Interviewer: The target is dynein light chain from Guillardia theta. Its most distinctive feature here is a phenylalanine on a strand, beside a helix that carries several glutamates. The binder is a nanobody.
Target sequence: MNYPLVRVRGEQRACYGSDLSAYKHTDMKEEMRAEAVEVIVSSVEKFQNKYDLAAKVVKETMDKKFAPNWHCIIGQGFGFEVMCERNSLLYMFLNGNLAILLFKF
Starting nanobody: QVQLVESGGGLVQAGGSLRLSCGASGTGGKIQLMGWYRQASGKQRELVASIGSSGSTDYADSVKGRFTISRDNAKNTVYLQMNSLKPEDTAVYYCKASESLDLVVNSYWGQGTQVTVSS

Here is the predicted structure of the unmutated complex.
Amino acid sequence: MNYPLVRVRGEQRACYGSDLSAYKHTDMKEEMRAEAVEVIVSSVEKFQNKYDLAAKVVKETMDKKFAPNWHCIIGQGFGFEVMCERNSLLYMFLNGNLAILLFKF
Amino acid sequence: QVQLVESGGGLVQAGGSLRLSCGASGTGGKIQLMGWYRQASGKQRELVASIGSSGSTDYADSVKGRFTISRDNAKNTVYLQMNSLKPEDTAVYYCKASESLDLVVNSYWGQGTQVTVSS
């Protein structure tokens, strides 16, 4: 069964003093969302400022739990536009300015 | 706002045991991750053990086999059973909790509890 692909766009706008929570969103179903958030929080905590290692572990864990192909981006001050499987995108914030984008494609 | 209260620290002889407890109150969202960190004098704070709401655990290599983390989700309380304590385990132990509310996760820290292991 093929999942439809969707286009998703977003950005982190730091220069206006905007509430960063206004840019967070997900189309994941609740069970997947809860698992993804826990994986992200645990991985970022474990690897601290080594965001490439945290992102690698997040991607690998999601590939194992929910089948390939996941992609994870962690950082501050980025915009994005991606195509992804429906119900697979999560864009969240950790401790203020740290943004995490996770999706399947 | 989440507040964390630690207990169970103290002075103990090498080879002994202690059990640390930390309760979270004032929660508005889900506590995703709870854990224990420690900071020895003159050193950087390090992760000792963490436990997710699903029960998944992670341990520092230096404590594997000696320390056990556990969690009571109904009470938002985390425990650290510390066995076979060594002088190297001497540190201030800090409880940490990560709360998720609507895709925003924030971390909160306890005040710390001293653990001193004498030879």
Which residue do you look at first, and what holds the two together?

Designer: Target F93. Backbone-to-backbone hydrogen bonds join it to L103 and V105 in the nanobody's CDR3. The L103 side chain lies against target K24, H25, T26, R33 and L90, while V105 covers V41, M92 and L94. On the target's helix, E38 hydrogen-bonds with binder S53 and S54, and V37, V41 and E45 meet CDR1. Binder D58, K96 and D102 form salt bridges with target K46, E45 and K24. Numbers run straight along each chain, not by an antibody scheme. These structures, and every verdict on them, come from a prediction model's judgement of the interface; nothing is measured in a lab.

Interviewer: Take a variant with S56R in CDR2 and S98Y in CDR3. How does it compare with the start?

Designer: It is predicted to stabilize the complex, so both substitutions carry forward. S56 only grazes target E38, whereas R56 forms salt bridges with E35 and E38, despite lying near the like charge of K65. S98 has slight contact with V41; Y98 covers V41, E45 and L94. Opposite charges and added aromatic surface probably help, but the pair can't be split.

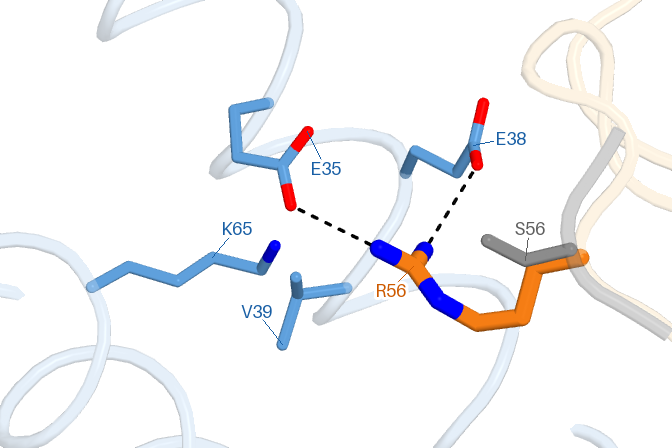
S56R in close-up, with the old side chain gray, the new one orange and target residues E35, E38, V39 and K65 blue. Here and below, any dashes link polar atoms that lie close in one sampled model; only those that persist from model to model count as bonds in the text.

Interviewer: From that incumbent, what about L33N in CDR1 with D58E in CDR2?

Designer: No real change in stability is predicted, and the incumbent keeps L33 and D58. N33 still touches target V41 and gains a hydrogen bond to S42, but leaves E45. E58 merely grazes K46, losing D58's salt bridge. The new polar contact may offset some of what goes.

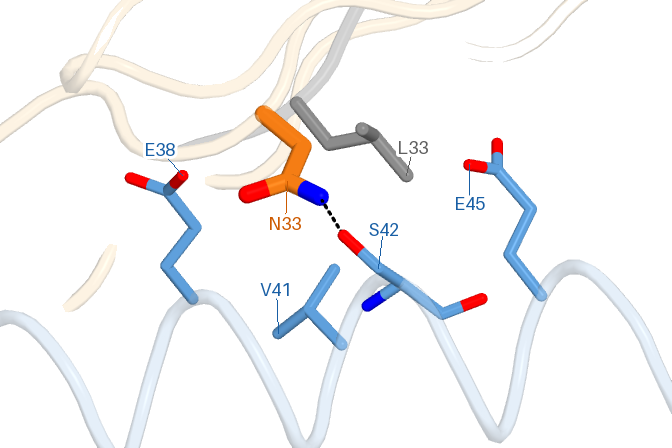
L33N beside target residues E38, V41, S42 and E45.

Interviewer: Next, Q32Y in CDR1 and V104R in CDR3?

Designer: This variant is predicted to destabilize the complex, so neither is kept. Y32 reaches more of the target's helix than Q32, touching A34 and E38 as well as V37. R104, like V104, makes only light contact, now with G17, S18 and F93. Meanwhile binder L33 loses E45 and L103 loses K24. R104's charge finds no acidic partner, a plausible cost, though the two substitutions arrive together.

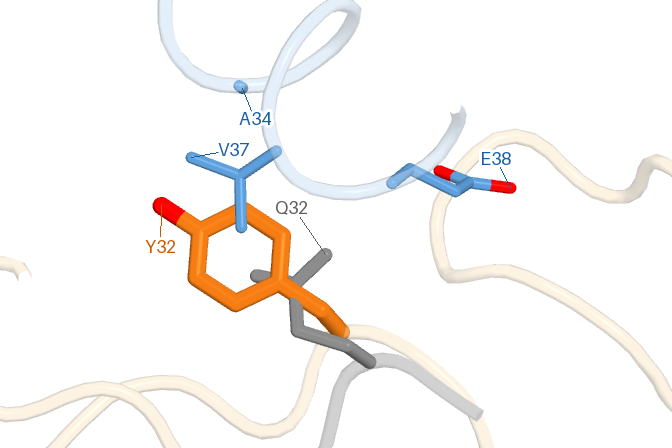
Q32Y against target residues A34, V37 and E38.

Interviewer: Two more in CDR3: D102E, which keeps the charge, and N106G?

Designer: The pair is predicted to destabilize the complex, and the incumbent stands. E102 retains the salt bridge with target K24 and adds a backbone hydrogen bond to it, but no longer lies snugly against it. G106 still brushes N95 but leaves G96. These contacts don't really explain the loss.

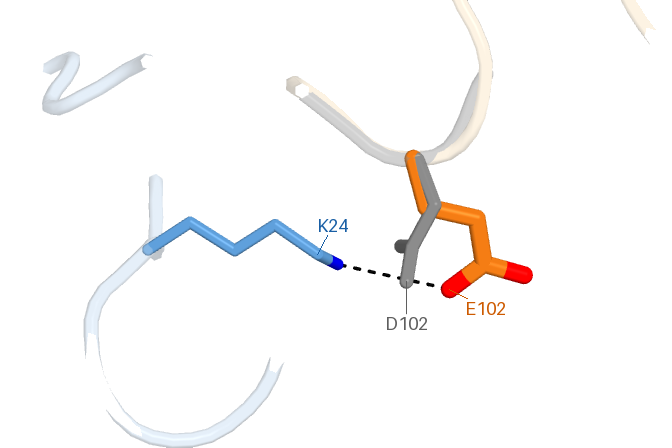
D102E facing target residue K24.

Interviewer: Back to CDR2. What do S54H and R56Y do?

Designer: They are predicted to leave stability about where it was, so S54 and R56 remain. H54 keeps S54's hydrogen bonds to target E38 and also rests on A34. Y56 gives up the salt bridges with E35 and E38, but makes a backbone hydrogen bond to E38 and lies against E38 and S42. The added contact probably compensates for the lost charge pairing.

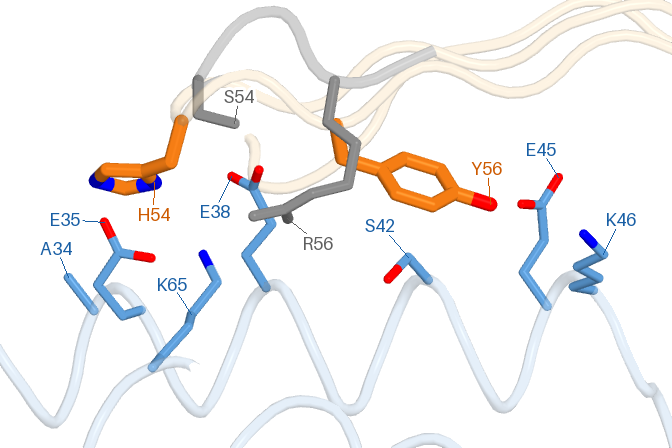
S54H and R56Y among target residues A34, E35, E38, S42, E45, K46 and K65.

Interviewer: And two prolines in CDR3, S100P and S107P?

Designer: Together they are predicted to destabilize the complex strongly, and both are dropped. P100 grazes target V37 much as S100 does. P107 loses both of S107's hydrogen bonds to N95. Farther away, binder S54 lets go of E38 and L33 of E45. Proline restricts the backbone, which may disturb the loop at one position or both.

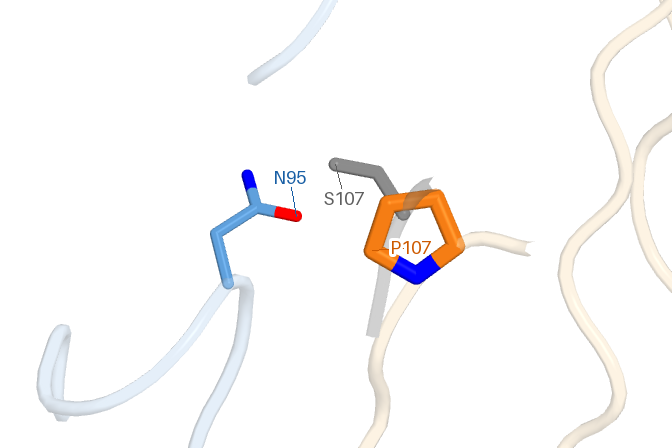
S107P next to target residue N95.

Interviewer: Consider R56L in CDR2 plus L103F in CDR3.

Designer: That variant is predicted to destabilize the complex, so R56 and L103 stay. L56 just grazes target E38, with no charge to pair with E35 or E38. F103 holds its backbone bonds to F93 but trades K24, T26, R33, L90 and M92 for L20 and F93's side of the site, keeping H25. The larger ring probably fits poorly where leucine sits, though R56L may share the blame.

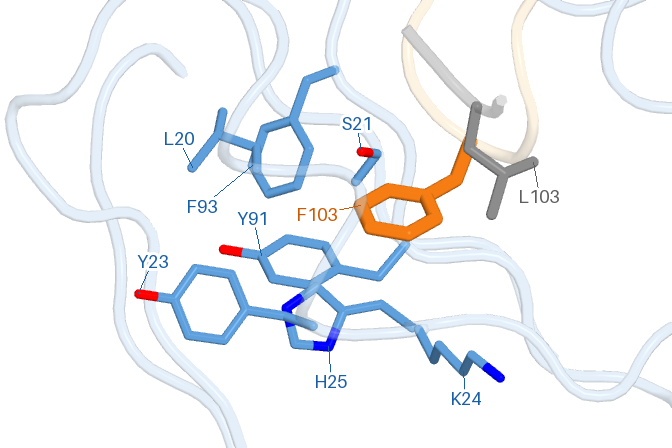
L103F near target residues L20, S21, Y23, K24, H25, Y91 and F93.

Interviewer: Now S53F and D58N, both in CDR2?

Designer: The complex is predicted to be stabilized, and both substitutions join the incumbent. The contacts alone don't make that obvious. F53 keeps the backbone hydrogen bond to target E38 but loses the side-chain one, and N58 gives up the salt bridge with K46. In return, binder S50 gains a hydrogen bond to E45, and R56 is no longer crowded by K65. Relief of that like-charge contact may contribute.

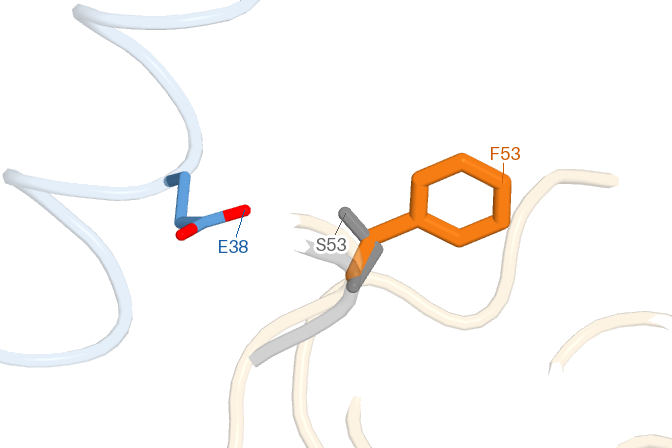
S53F beside target residue E38.

Interviewer: What if both residues that pair with F93 change, as L103Y and V105N?

Designer: The complex is predicted to be strongly destabilized, and the incumbent is unchanged. Y103 touches H25 and F93 but leaves target K24, T26, L90 and M92. N105 keeps its backbone bonds, M92 and L94, and even adds a hydrogen bond to F93's backbone, yet loses V41. Binder D102 also loses its salt bridge with K24. Polar asparagine probably suits this nonpolar patch badly, but Y103 may matter as much.

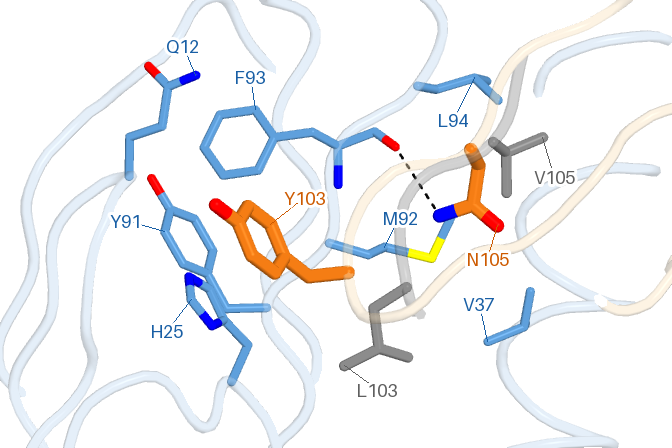
L103Y and V105N around target residues Q12, H25, V37, Y91, M92, F93 and L94.

Interviewer: R56I together with L103R?

Designer: Strong destabilization is predicted, so neither goes forward. Position 56 changes little: R56 now only grazes target E38 and V39, and I56 only grazes E38 and K65. R103 is another matter, keeping T26 but losing K24, H25, L90, M92 and the backbone bonds to F93. Its positive charge probably sits badly near K24.

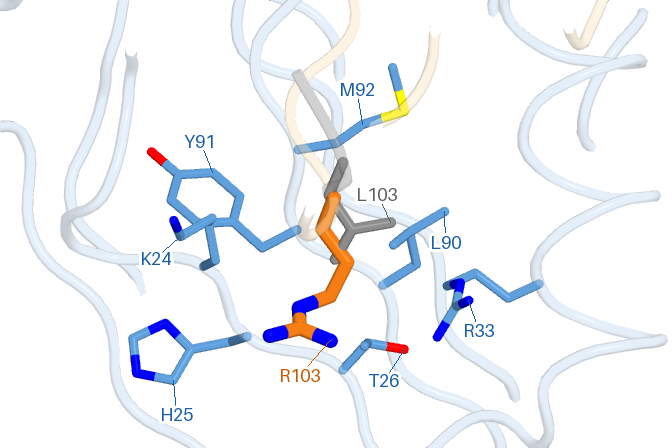
L103R among target residues K24, H25, T26, R33, L90, Y91 and M92.

Interviewer: S50E in CDR2, again with L103F?

Designer: This is predicted to destabilize the complex; S50 and L103 are retained. E50 swaps S50's hydrogen bond to target E45 for one to S42, perhaps because two negative charges repel. F103 holds H25 and F93 but gives up K24, T26, L90 and M92. Binder S54 also loses its hydrogen bonds to E38. Either substitution could be responsible.

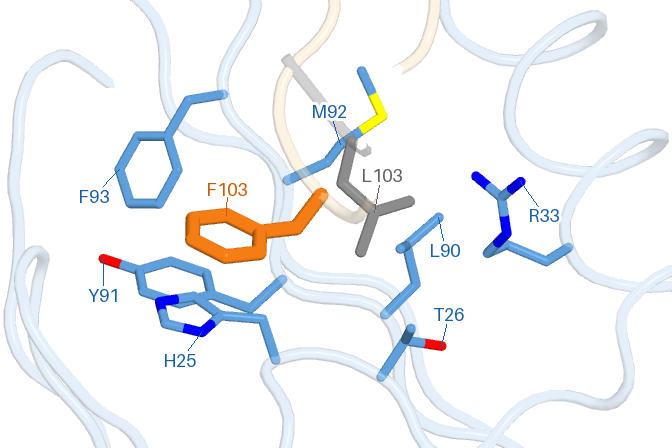
L103F with target residues H25, T26, R33, L90, Y91, M92 and F93.

Interviewer: And L103F with V105W, two large aromatics in CDR3?

Designer: A strong destabilization is predicted, and the incumbent holds. The model doesn't settle on a placement it trusts for either side chain, so there are no new contacts to interpret. What is given up is clear: L103's broad contact and V105's fit against target V41, M92 and L94. Excess bulk is a reasonable suspicion, no more.

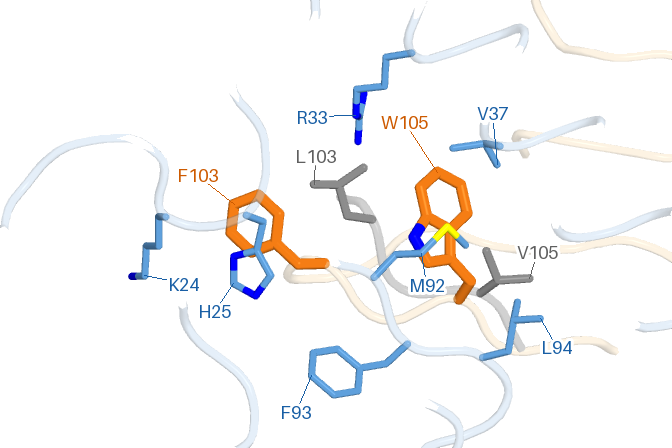
L103F and V105W near target residues K24, H25, R33, V37, M92, F93 and L94.

Interviewer: Q32V in CDR1 and S100D in CDR3?

Designer: They are predicted to stabilize the complex, and both enter the incumbent. Q32 rests on target V37 alone; V32 also reaches E38 and V41. S100 merely grazes V37, while D100 lies against it and forms a salt bridge with R33. Binder D102 now pairs with R33 too, and V104 settles on L20. A nonpolar side chain near valines and a negative one near arginine both make sense, though their shares are unknown.

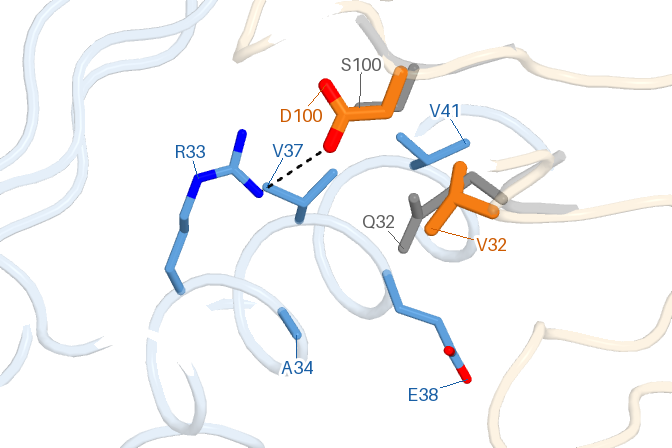
Q32V and S100D with target residues R33, A34, V37, E38 and V41.

Interviewer: Then a charge at each of two CDR3 positions, V105D and S107R?

Designer: The complex is predicted to be strongly destabilized, so both are rejected. The whole pose shifts, and neither D105 nor R107 keeps a steady contact with the target. Gone are V105's contacts with V41, M92 and L94, its backbone bonds to F93 and N95, and S107's bonds to N95. A charged aspartate probably can't replace valine on that nonpolar surface; R107's part is unclear.

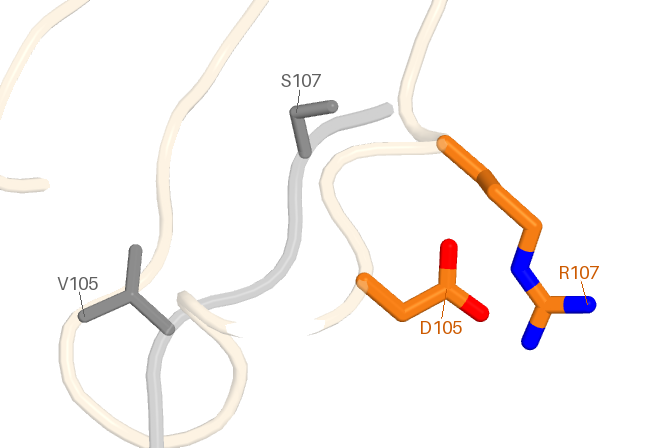
V105D and S107R, with the old binder laid onto the new pose and no target residue close enough to draw.

Interviewer: Y98L with S107P?

Designer: Stability is predicted to be much the same, and the incumbent keeps Y98 and S107. L98 still covers target V41 and L94 but leaves E45, so its nonpolar contact largely survives. P107 again loses the hydrogen bonds to N95. That suggests S107P isn't ruinous by itself, which casts more suspicion on S100P in the earlier proline pair, although the background differs.

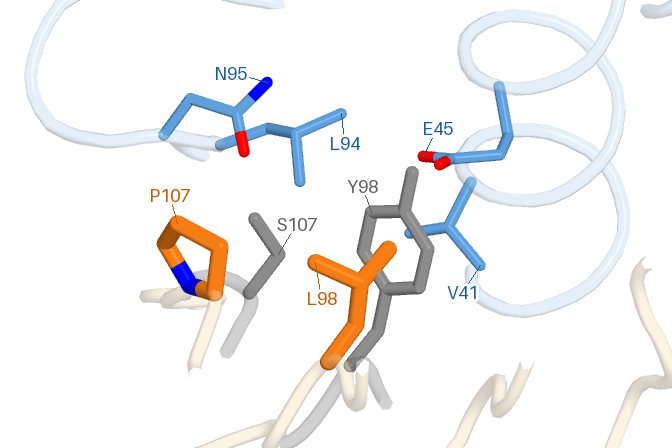
Y98L and S107P beside target residues V41, E45, L94 and N95.

Interviewer: L33P in CDR1 and S107D in CDR3?

Designer: Strong destabilization is predicted, and the incumbent stays put. D107 preserves both hydrogen bonds to target N95, so suspicion falls on P33. It touches E38 and V41 but loses S42 and E45, and neighboring V32 loses V41. Proline's stiff backbone may disturb CDR1.

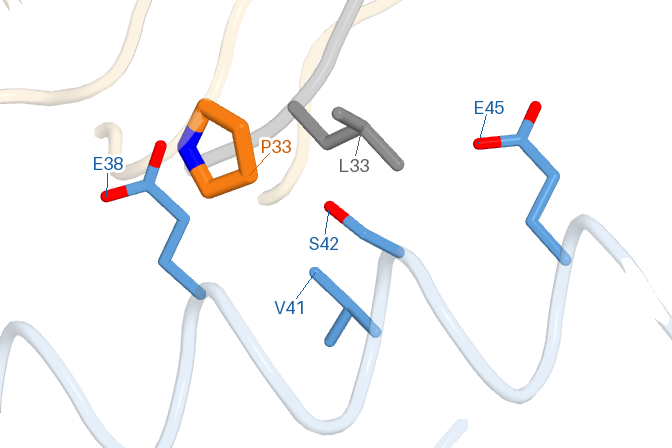
L33P against target residues E38, V41, S42 and E45.

Interviewer: What about L33F with L103I?

Designer: The variant is predicted to destabilize the complex, so both leucines remain. F33 keeps all of L33's partners: target V41, S42 and E45. I103 keeps H25 and the backbone bonds to F93 but loses K24, T26, R33, L90 and M92. Isoleucine is just as nonpolar, so its different shape is the likelier problem, though F33 isn't cleared.

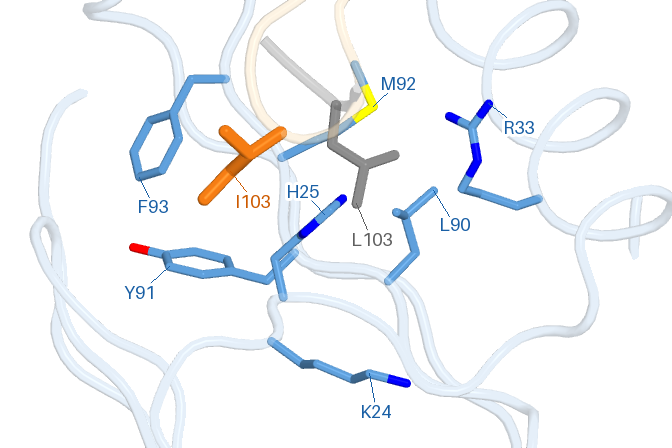
L103I among target residues K24, H25, R33, L90, Y91, M92 and F93.

Interviewer: And V104I with N106G, both in CDR3?

Designer: The complex is predicted to be about as stable as before, and V104 and N106 stay. I104 keeps target L20 and adds S21 and K24, contacts that seem to bring little. G106 still grazes N95 but not G96. Since N106G is tolerated here, D102E looks the likelier culprit in their earlier pairing, again with the caveat of a different background.

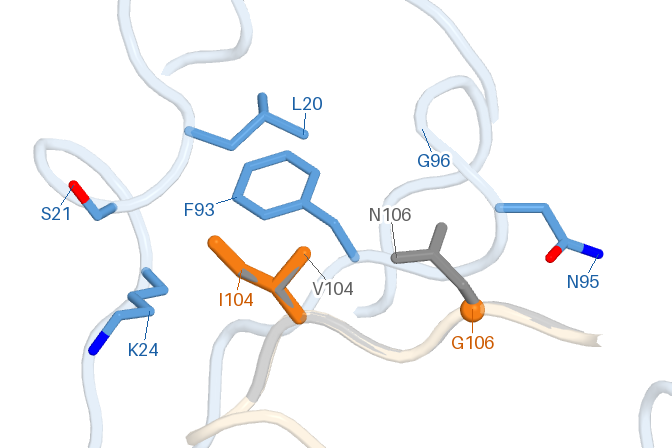
V104I and N106G with target residues L20, S21, K24, F93, N95 and G96.

Interviewer: Which design is the overall best, then?

Designer: The incumbent formed by Q32V and S100D. It carries six substitutions, Q32V, S53F, S56R, D58N, S98Y and S100D, and is predicted to be far more stable in complex than the start.
Final design: QVQLVESGGGLVQAGGSLRLSCGASGTGGKIVLMGWYRQASGKQRELVASIGFSGRTNYADSVKGRFTISRDNAKNTVYLQMNSLKPEDTAVYYCKAYEDLDLVVNSYWGQGTQVTVSS

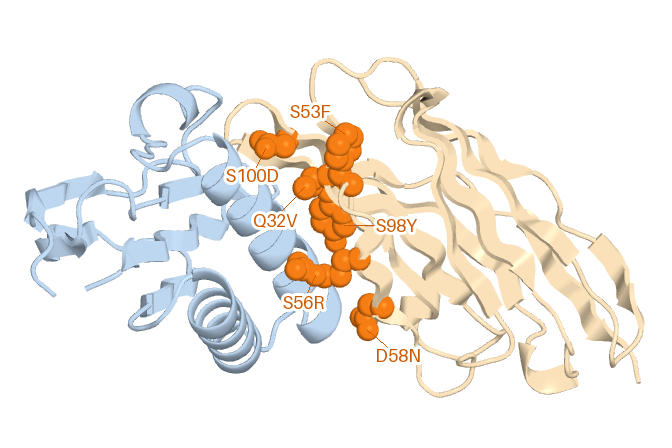
The whole final complex, with the target pale blue, the binder pale orange and the substituted side chains as orange spheres.

Interviewer: What does this target want from a binder?

Designer: Above all, the predictions favor leucine at 103 and valine at 105. Phenylalanine, tyrosine, arginine and isoleucine at 103 all appear in weaker variants, and all lose part of leucine's contact where the pose can be read. Asparagine, tryptophan and aspartate at 105 all come with strong losses. Each had a partner substitution, but the pattern is consistent: fill the nonpolar surface by target V41, L90, M92 and L94 with side chains of the right shape, and keep the backbone bonds to F93.

Around that core, match charge. Aspartate at 100 and 102 suits target R33 and K24, and glutamate at 102 is a doubtful substitute. Arginine at 56 can pair with E35, though tyrosine seems to serve as well. The salt bridge from D58 to K46 looks dispensable.

Against the target's helix, a small nonpolar residue at 32 is favored, as is leucine at 33, where asparagine is tolerated. Position 98 accepts tyrosine or leucine over V41 and L94. Phenylalanine at 53 belongs to a favorable pair, for reasons the contacts leave open.

What to avoid: charge or excess bulk at 103 and 105, proline at 33 and probably at 100, and a glutamate at 50 facing target E45. Positions 104 and 106 are more forgiving, provided 104 stays nonpolar. These are predicted preferences, and whether any of these designs binds is still unknown.